# Designing a minibinder against a Burkholderia DUF3268 protein

Target, a DUF3268 family zinc-finger domain-containing protein from Burkholderia (possibly a single domain of it): MTQLAEAFDRATGDKTPWNPSRRAVRRVLNPLPAPTVCRFCGGSVHIVRNSEIYGREYGEWPWAFLCRKCGAYVGMHPQTGIPLGTLADGPTRAARKRAKAAFQPLWQTRVMTRSAAYSWLAGRLGIAVGECHVGWFDVAMCDRVVEIINEGRPQ

Starting design, a 64-residue minibinder: MTEDEAYKIIEKMMKEHPKFLYADMQLKLERKFRNKVSKEDVDLIIDLFQNNYSDTDFEDYILQ

Structure prediction before any mutation:
Amino acid sequence: MTQLAEAFDRATGDKTPWNPSRRAVRRVLNPLPAPTVCRFCGGSVHIVRNSEIYGREYGEWPWAFLCRKCGAYVGMHPQTGIPLGTLADGPTRAARKRAKAAFQPLWQTRVMTRSAAYSWLAGRLGIAVGECHVGWFDVAMCDRVVEIINEGRPQ
Amino acid sequence: MTEDEAYKIIEKMMKEHPKFLYADMQLKLERKFRNKVSKEDVDLIIDLFQNNYSDTDFEDYILQ
């Protein structure tokens, strides 16, 4: 599909990353910019259907940002063209899964509310709560999360 | 509906569907509640989901 063909999808009224839901866009409080250059390899980043990544299409909003050179990708908020997080390669995705596994028990086992857990983690990381999204973290930050949890969970 | 009640709704659905993609979860939350609670309560659920969860709160599948 060319850029012209994508523009024609807009003209038909179907929601696409180029003709997003205005309501969905407004709901994203801290939107990340769409990646255009891959931070891992310098390749161009393309908006693709996720069949290019998974071999078949999954889900009701099957759009992603993909670097075709190295395979790094990230999905989009439903009915928007806004990335769910920063572009991630395999090691980044693995690190994010480890960080999530270390952190989630704080609120999933009801040690604390989810809100309190994220506020605590943001404080320990030295970032704003609104920036405390594991999907935004690089490998180093994800490893920092694991270290923080291993050093001492909150009471 | 309070924020705590909305978070519990979201967490229950995540627990029941641990393998949904992020986009699927948001759409399914909207559809499940669209005609069951007020429009304002649906908006609260979706706003909280969209702004407090990321795709790393859900498993990604590599099926290749």
């Amino acid at each position: 599909m060319t850029q012209l063909a994508e523009a024609f999808d807009r003209a038909t009224g179907d929601k696409t990353p180029w003709n997003p839901s205005r309501r969905a866009v407004r709901r994203v409080l801290n939107p990340l910019p769409a990646p255009t250059v891959c931070r891992f390899c310098g390749g161009s980043v393309h908006i693709v259907r996720n069949s290019e990544i998974y071999g078949r299409e999954y889900g009701e909003w099957p759009w992603a940002f993909l670097c075709r050179k190295c395979g790094a990708y990230v999905g989009m908020h439903p009915q928007t063209g806004i990335p769910l997080g920063t572009l991630a390669d395999g090691p980044t995705r693995a690190a994010r899964k480890r960080a999530k596994a270390a952190f989630q028990p704080l609120w999933q086992t009801r040690v604390m509310t989810r809100s309190a857990a994220y506020s605590w983690l943001a404080g320990r990381l030295g970032i704003a709560v609104g920036e405390c999204h594991v999907g935004w973290f690089d490998v180093a930050m994800c490893d920092r999360v694991v270290e923080i949890i291993n050093e001492g969970r909150p009471q | 509906m309070t924020e705590d009640e909305a978070y519990k709704i979201i967490e229950k659905m995540m627990k029941e569907h641990p393998k949904f993609l992020y986009a699927d979860m948001q759409l399914k939350l909207e559809r499940k509640f669209r005609n069951k609670v007020s429009k304002e309560d649906v908006d609260l659920i979706i706003d909280l989901f969209q702004n407090n969860y990321s795709d790393t709160d859900f498993e990604d599948y590599i099926l290749q």

The site combines target loops with nearby helices. At the start, the binder's helix 2 and adjoining Leu21 lie against the target's Tyr58–Glu60, Pro78, Gln79 and Leu84. Helix 3 faces the target's Arg23, Arg27 and His77, and helix 4 touches its Arg96.

All structures and effects here come from computation, not from experiment. Each trial makes two swaps in the parent, the best binder so far, and is compared with it.

## Trial 1: Asp24→Tyr and Gln64→Leu

Predicted affinity decreases with Asp24→Tyr and Gln64→Leu, and the parent stays. The binder's Asp24, in helix 2, rests on the target's Gly59 and hydrogen-bonds to the backbone of its Glu60, while the terminal Gln64 has no stable contact. The variant cannot be placed reliably, so its contacts are unknown. An aromatic ring may be a poor substitute for a small polar group so close to the target's backbone.

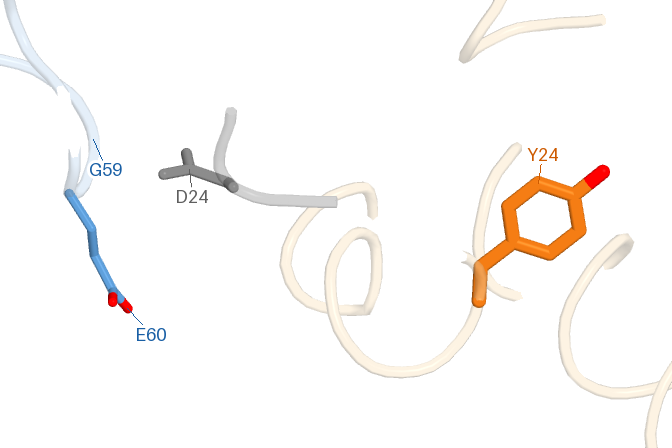
Asp24→Tyr laid onto the parent's pose near target Gly59 and Glu60, with the old side chain gray, the new one orange and target residues blue. These views use one predicted model apiece and draw its polar contacts as dashes; only those that persist from model to model count as bonds in the text.

## Trial 2: Asn51→Lys and Asn52→Asp

The variant carrying Asn51→Lys and Asn52→Asp outperforms in silico and becomes the parent. The old asparagines, in helix 3, only graze the target's His133 and Arg114, respectively. Lys51 lies along the target's Tyr118 and His133 and hydrogen-bonds to the backbone of its Val129. Asp52 packs against the target's Trp107 and Arg114, forms a salt bridge with that arginine and hydrogen-bonds to Tyr118, while its backbone bonds to the target's Lys100 and Gln104.

Nearby, the binder's Tyr53 gains a hydrogen bond to target Gln108 and its Asp55 pairs with target Lys100, though its Thr56 leaves target Arg96. Lysine's reach and aspartate's charge both seem to suit this patch, and the credit cannot be divided.

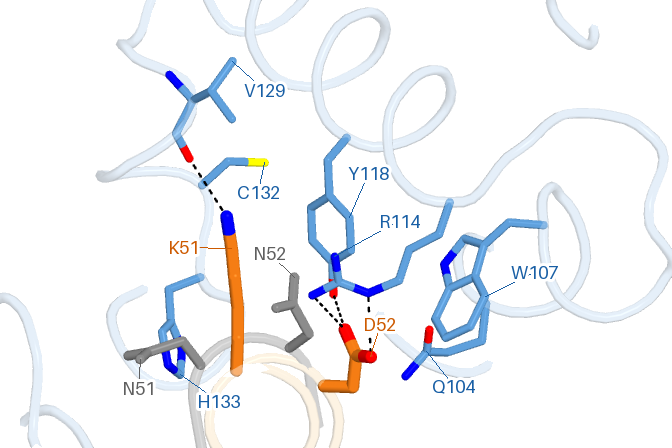
Asn51→Lys and Asn52→Asp, with the old binder laid onto the new pose, among target Trp107, Arg114, Tyr118, Val129 and His133.

## Trial 3: Leu27→His and Glu59→Asp

Leu27→His with Glu59→Asp is predicted to be harmful. In helix 2, Leu27 covers the target's Glu60, Pro78 and Gln79, whereas histidine keeps only Glu60, adding a hydrogen bond to it. In helix 4, shortening Glu59 exchanges a salt bridge with target Arg93 for hydrogen bonds to target Tyr54 and Tyr73. The new bonds apparently do not repay the lost packing and charge pairing.

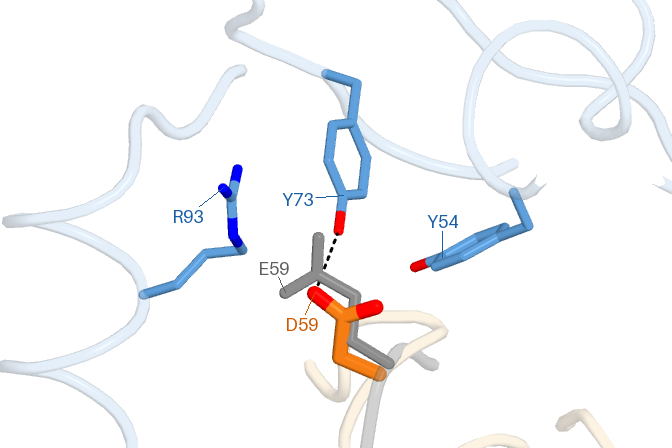
Glu59→Asp beside target Tyr54, Tyr73 and Arg93.

## Trial 4: Glu3→Asp and Ile46→Tyr

With Glu3→Asp and Ile46→Tyr, the design underperforms in silico. Glu3, in helix 1, forms a salt bridge with target Arg114 that the shorter aspartate does not make. Tyr46, in helix 3, keeps isoleucine's contact with target Arg27 and adds a hydrogen bond to target His77, but the binder's Ala23 and Asp55 lose packing against target Pro78 and Lys100. Either the reduced reach or the added bulk could be responsible.

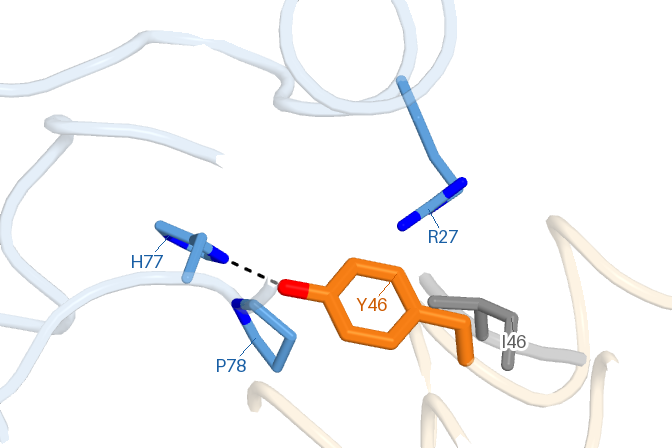
Ile46→Tyr with target Arg27, His77 and Pro78.

## Trial 5: Lys51→Thr and Asp52→Asn

Lys51→Thr and Asp52→Asn together lower predicted affinity. Thr51 gives up lysine's contacts with the target's Tyr118, Val129 and His133, and bonds to target Arg114 through its backbone. Asn52 also hydrogen-bonds to that arginine, but a neutral amide cannot form the salt bridge, and aspartate's other contacts disappear. The binder's Tyr7 also leaves target Trp107, suggesting that the whole patch loosens.

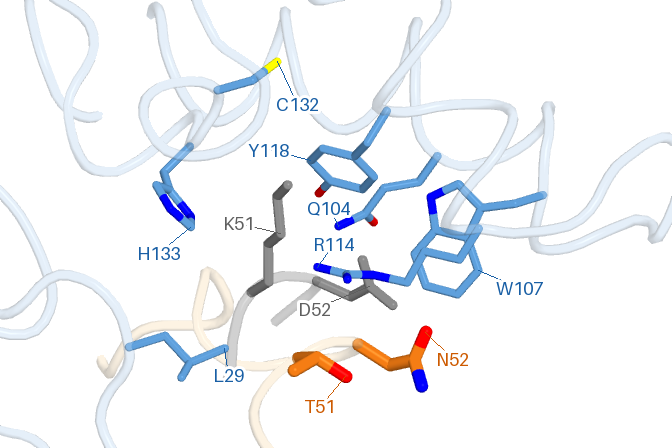
Lys51→Thr and Asp52→Asn near target Trp107, Arg114, Tyr118 and His133.

## Trial 6: Asp43→Phe and Asp52→Tyr

The combination of Asp43→Phe and Asp52→Tyr underperforms in silico. Both swaps remove an acid from helix 3. Asp43 pairs with the target's Arg23 and Arg27, whereas phenylalanine finds no lasting partner. Tyr52 rests against target Arg114 and Tyr118 without aspartate's polar bonds, and the binder's Lys51 loses its hold on target Tyr118 and Val129. These arginine-bearing surfaces appear to prefer charge to aromatic bulk.

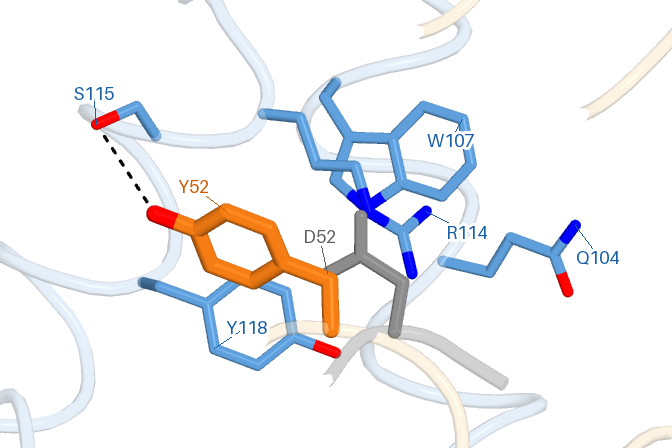
Asp52→Tyr among target Gln104, Trp107, Arg114 and Tyr118.

## Trial 7: Lys51→Met and Asp52→Asn

Predicted affinity falls with Lys51→Met and Asp52→Asn. The variant has no dependable modelled pose, so any explanation rests on the parent's contacts. Methionine is long, but lacks the amino group that lysine can offer to the backbone of target Val129. Asparagine keeps aspartate's shape without the charge for target Arg114. Similar size alone seems insufficient for this pair.

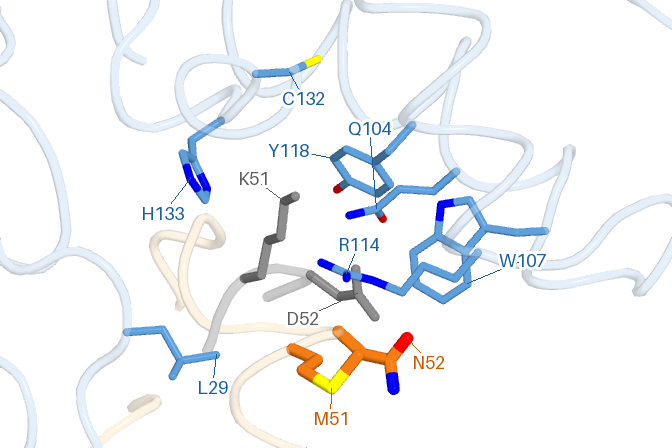
Lys51→Met and Asp52→Asn with target Trp107, Arg114, Tyr118 and His133.

## Trial 8: Gln50→Met and Lys51→Ser

The swaps Gln50→Met and Lys51→Ser are predicted to be harmful together. Met50, in helix 3, sits against target His77 as glutamine does. Ser51 hydrogen-bonds to target Arg114 but abandons the target's Tyr118, Val129 and His133, and the binder's Tyr53 loses its bond to target Gln108. Since Asp52 is unchanged and position 50 keeps its contact, the result suggests that Lys51 contributes in its own right.

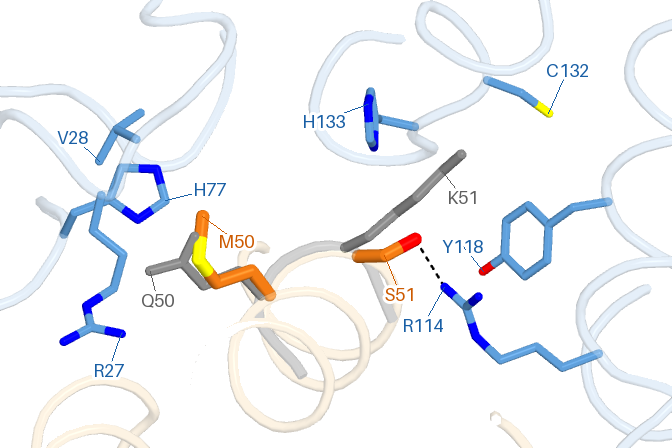
Gln50→Met and Lys51→Ser near target His77, Arg114, Tyr118 and His133.

## Trial 9: Glu11→Asp and Ile46→Asp

After Glu11→Asp and Ile46→Asp, predicted affinity decreases. Shortening Glu11 in helix 1 breaks its salt bridge with target Arg110, much as happens at position 3. Asp46 gains a salt bridge with target Arg27 in place of isoleucine's nonpolar packing. The binder's Asp43 already pairs with that arginine, so another acid may add little.

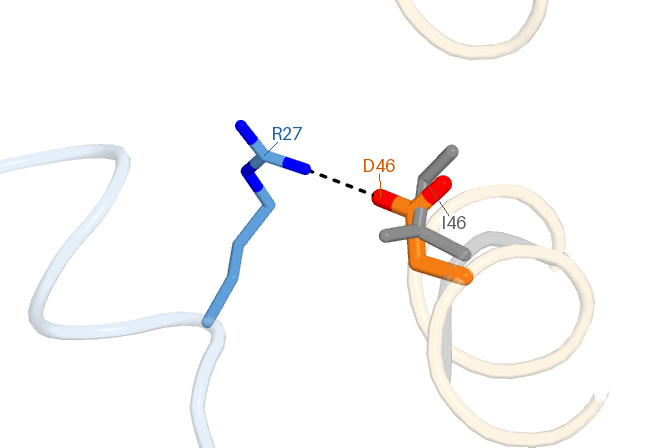
Ile46→Asp facing target Arg27.

## Trial 10: Leu48→Lys and Asp52→Glu

Leu48→Lys plus Asp52→Glu brings a large drop in predicted affinity, and the variant's placement is uncertain. In the parent, both helix 3 residues touch target Arg114. Lysine would put a positive charge where leucine packs against the arginine. Glutamate keeps aspartate's charge but carries it one carbon farther out, perhaps beyond the position that suits target Arg114 and Tyr118.

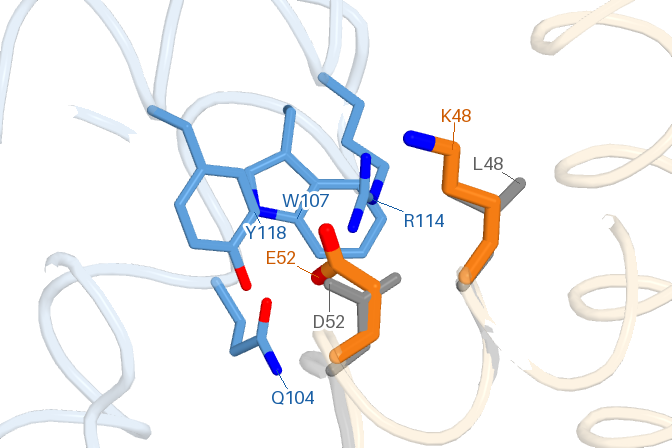
Leu48→Lys and Asp52→Glu laid onto the parent's pose, with target Gln104, Trp107, Arg114 and Tyr118.

## Trial 11: Arg31→Ala and Asp57→Glu

A binder with Arg31→Ala and Asp57→Glu underperforms in silico. Alanine removes the salt bridge from helix 2 to target Glu60. In helix 4, Asp57 pairs with target Lys97, but Glu57 holds no consistent contact despite its identical charge. A new bridge between the binder's Glu30 and target Arg23 apparently does not make up for these losses.

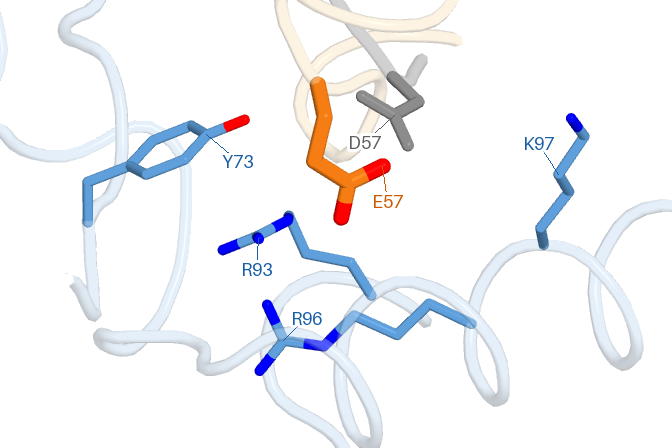
Asp57→Glu near target Tyr73, Arg93, Arg96 and Lys97.

## Trial 12: Asp4→Gln and Lys8→Glu

Predicted affinity increases with Asp4→Gln and Lys8→Glu, and both are carried forward. Neither original helix 1 residue has a stable target contact. Glu8 now forms a salt bridge with target Arg110, which Gln4 just brushes, and the binder's Tyr7 gains packing against target Gln108. Turning a positive charge into a negative one beside an arginine is the likelier explanation, although neither swap is tested alone.

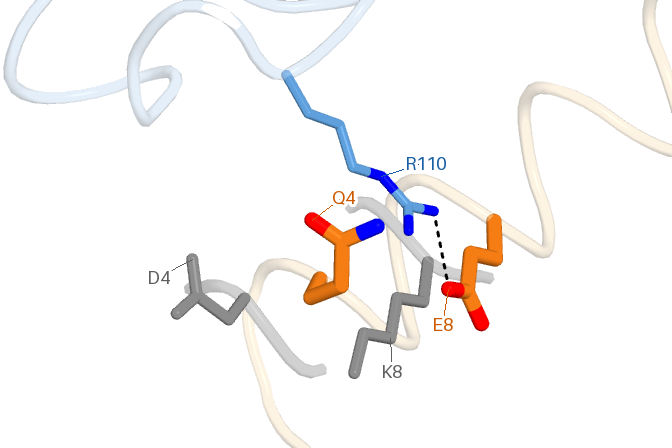
Asp4→Gln and Lys8→Glu beside target Arg110.

## Trial 13: Glu30→Asp and Tyr53→Arg

Glu30→Asp with Tyr53→Arg is predicted to be very harmful. Asp30, in helix 2, keeps glutamate's bridge to target Arg27 and adds one to target Arg23. In the loop after helix 3, Tyr53 packs against target Lys100 and bonds to target Gln108, whereas arginine hardly reaches the lysine. The binder's Asp55 also loses its pairing with that lysine. Replacing a ring with a positive charge on this basic surface is the more plausible cause.

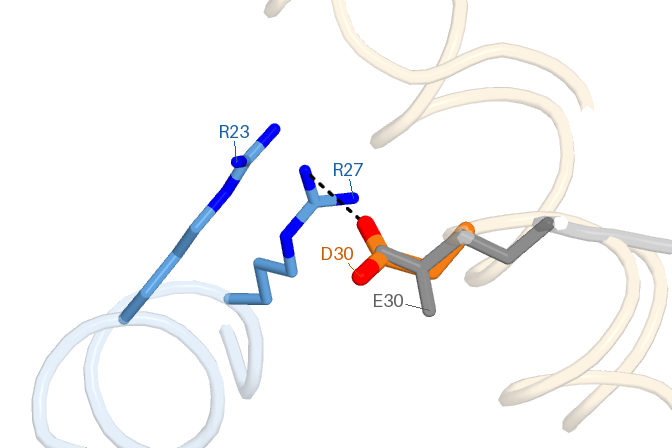
Glu30→Asp with target Arg23 and Arg27.

## Trial 14: Ser54→Asp and Asp55→Glu

With Ser54→Asp and Asp55→Glu, the design outperforms in silico by a wide margin and becomes the parent. Loop position 54 moves from the target's Leu84 to its Gly135. At the start of helix 4, Asp55 contacts target Lys100 and Val134, while the longer Glu55 instead packs against target Leu84 and hydrogen-bonds to the backbone of target Gly75.

The binder's Thr56 settles against target Arg93 and Lys97, though its Asp43 loses the bridge to target Arg23. A better seating of this turn, with extra negative charge near basic target residues, may explain the gain. The contacts alone do not account for its size.

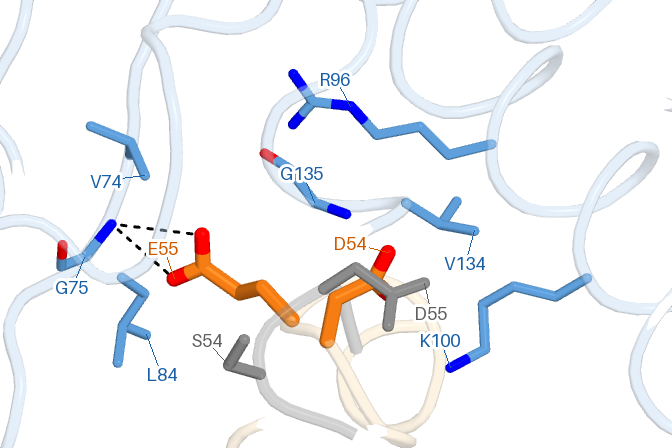
Ser54→Asp and Asp55→Glu among target Gly75, Leu84, Lys100, Val134 and Gly135.

## Trial 15: Gln26→His and Asp54→Gln

Predicted affinity decreases sharply with Gln26→His and Asp54→Gln. Gln26, in helix 2, packs against target Pro78, while histidine only skims it and target Arg27. Gln54 leaves target Gly135 for a glancing contact with target Leu84. Both positions lose close packing, and the longer, neutral residue at 54 may unsettle the turn.

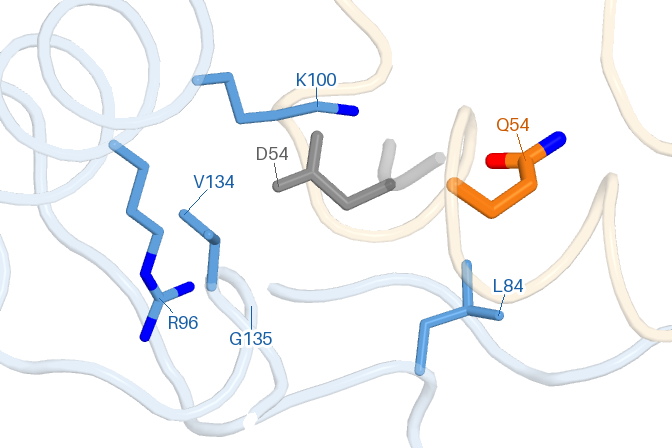
Asp54→Gln near target Leu84, Lys100, Val134 and Gly135.

## Trial 16: Gln26→Arg and Asp52→Gln

The Gln26→Arg and Asp52→Gln variant underperforms badly in silico, and no reliable complex emerges. Gln52 is longer than aspartate and cannot form its salt bridge with target Arg114. Arg26 puts a bulky cation where glutamine meets target Pro78. Both make the binder more positive against an arginine-rich site, which may contribute.

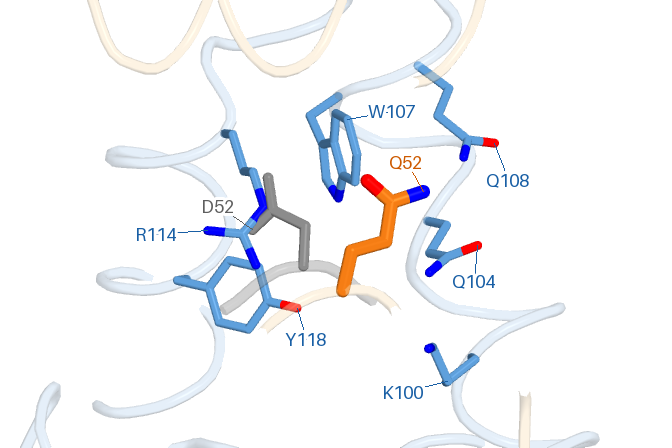
Asp52→Gln with target Lys100, Gln104, Trp107, Arg114 and Tyr118.

## Trial 17: Gln4→Asp and Asp54→Thr

Together, Gln4→Asp and Asp54→Thr are predicted to be strongly harmful. Position 4 trades packing on target Arg110 for contact with target Thr113 and hydrogen bonds to target Arg114 and Ser115. Thr54, like Gln54 earlier, leaves target Gly135 and only grazes target Leu84. The binder's Thr56 and Tyr61 also lose contact with target Lys97 and Tyr58. The shared loss of Asp54 points to that residue, though neither trial isolates it.

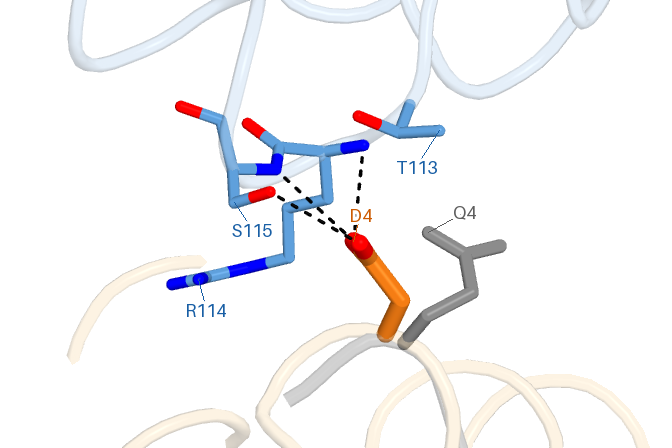
Gln4→Asp, with the old binder laid onto the new pose, beside target Thr113, Arg114 and Ser115.

## Trial 18: Leu21→Ala and Asp24→Ser

Leu21→Ala and Asp24→Ser greatly reduce predicted affinity. Alanine loses the packing that loop residue Leu21 makes against target Tyr58. Ser24 removes a like-charge approach to target Glu60, but also gives up the bond to its backbone and the contact with target Gly59. The lost fit to this target loop probably outweighs any relief from repulsion.

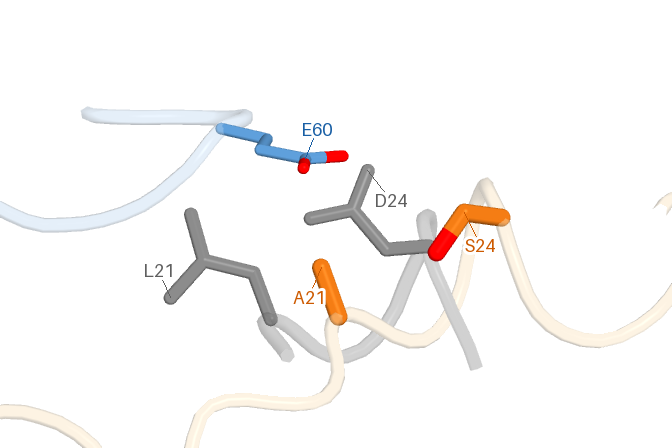
Leu21→Ala and Asp24→Ser, with the old binder laid onto the new pose, near target Glu60.

## Trial 19: Asp24→Ile and Asp52→Glu

Asp24→Ile with Asp52→Glu underperforms heavily in silico, and the variant cannot be positioned with confidence. Isoleucine's side chain cannot hydrogen-bond to the backbone of target Glu60, and glutamate again lengthens the acid facing target Arg114. Either change could disrupt binding in the model.

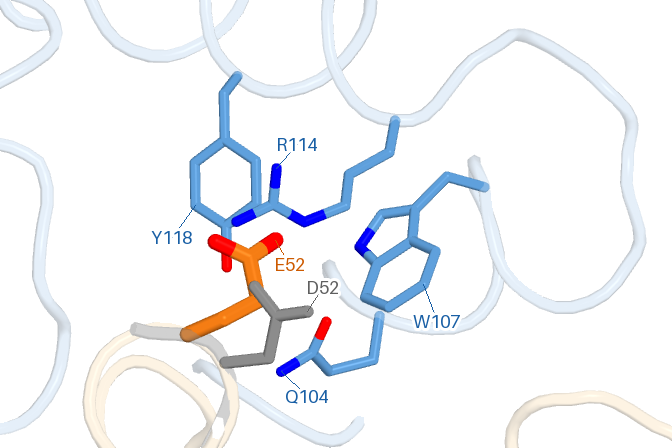
Asp52→Glu laid onto the parent's pose, among target Gln104, Trp107, Arg114 and Tyr118.

## The resulting design

The best design overall comes from trial 14: MTEQEAYEIIEKMMKEHPKFLYADMQLKLERKFRNKVSKEDVDLIIDLFQKDYDETDFEDYILQ

It carries Asp4→Gln, Lys8→Glu, Asn51→Lys, Asn52→Asp, Ser54→Asp and Asp55→Glu. Its predicted affinity is far above that of the starting design, and its interface is modelled with confidence.

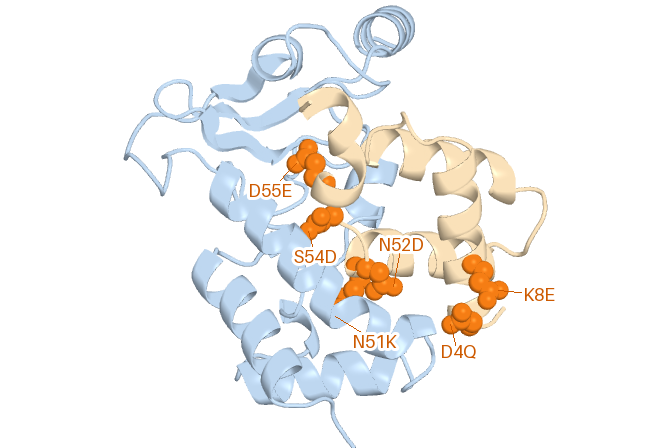
The final complex, with the target pale blue, the binder pale orange and the side chains that differ from the start as orange spheres.

## What this target wants from a binder

The predictions favor acidic side chains of the right length facing the target's basic residues, although paired swaps leave each individual preference an inference. The binder's Asp52 appears central, linking the target's Trp107, Arg114 and Tyr118, and every variant replacing it, even with glutamate, underperforms in silico. Beside it, the long Lys51 reaches the target's Tyr118, His133 and Val129 backbone. The following turn favors Asp54 against target Gly135 and Glu55 reaching the target Gly75 backbone.

Helix 1 appears to need glutamate's reach, with Glu3 and Glu8 meeting target Arg114 and Arg110. The binder's Asp43 complements target Arg27, and its Arg31 complements target Glu60. Around the target's Tyr58–Glu60 loop and Pro78, the models favor nonpolar Leu21 and Leu27, polar Gln26 and the backbone-bonding Asp24. The binder's Ile46 and Leu48 supply nonpolar packing against target arginines.

The predictions disfavor new positive charges at binder positions 26, 48 and 53, aromatic rings in place of interface aspartates, and neutral replacements for Asp54. They also discourage treating aspartate and glutamate as interchangeable, or accepting a new polar bond at the cost of established packing.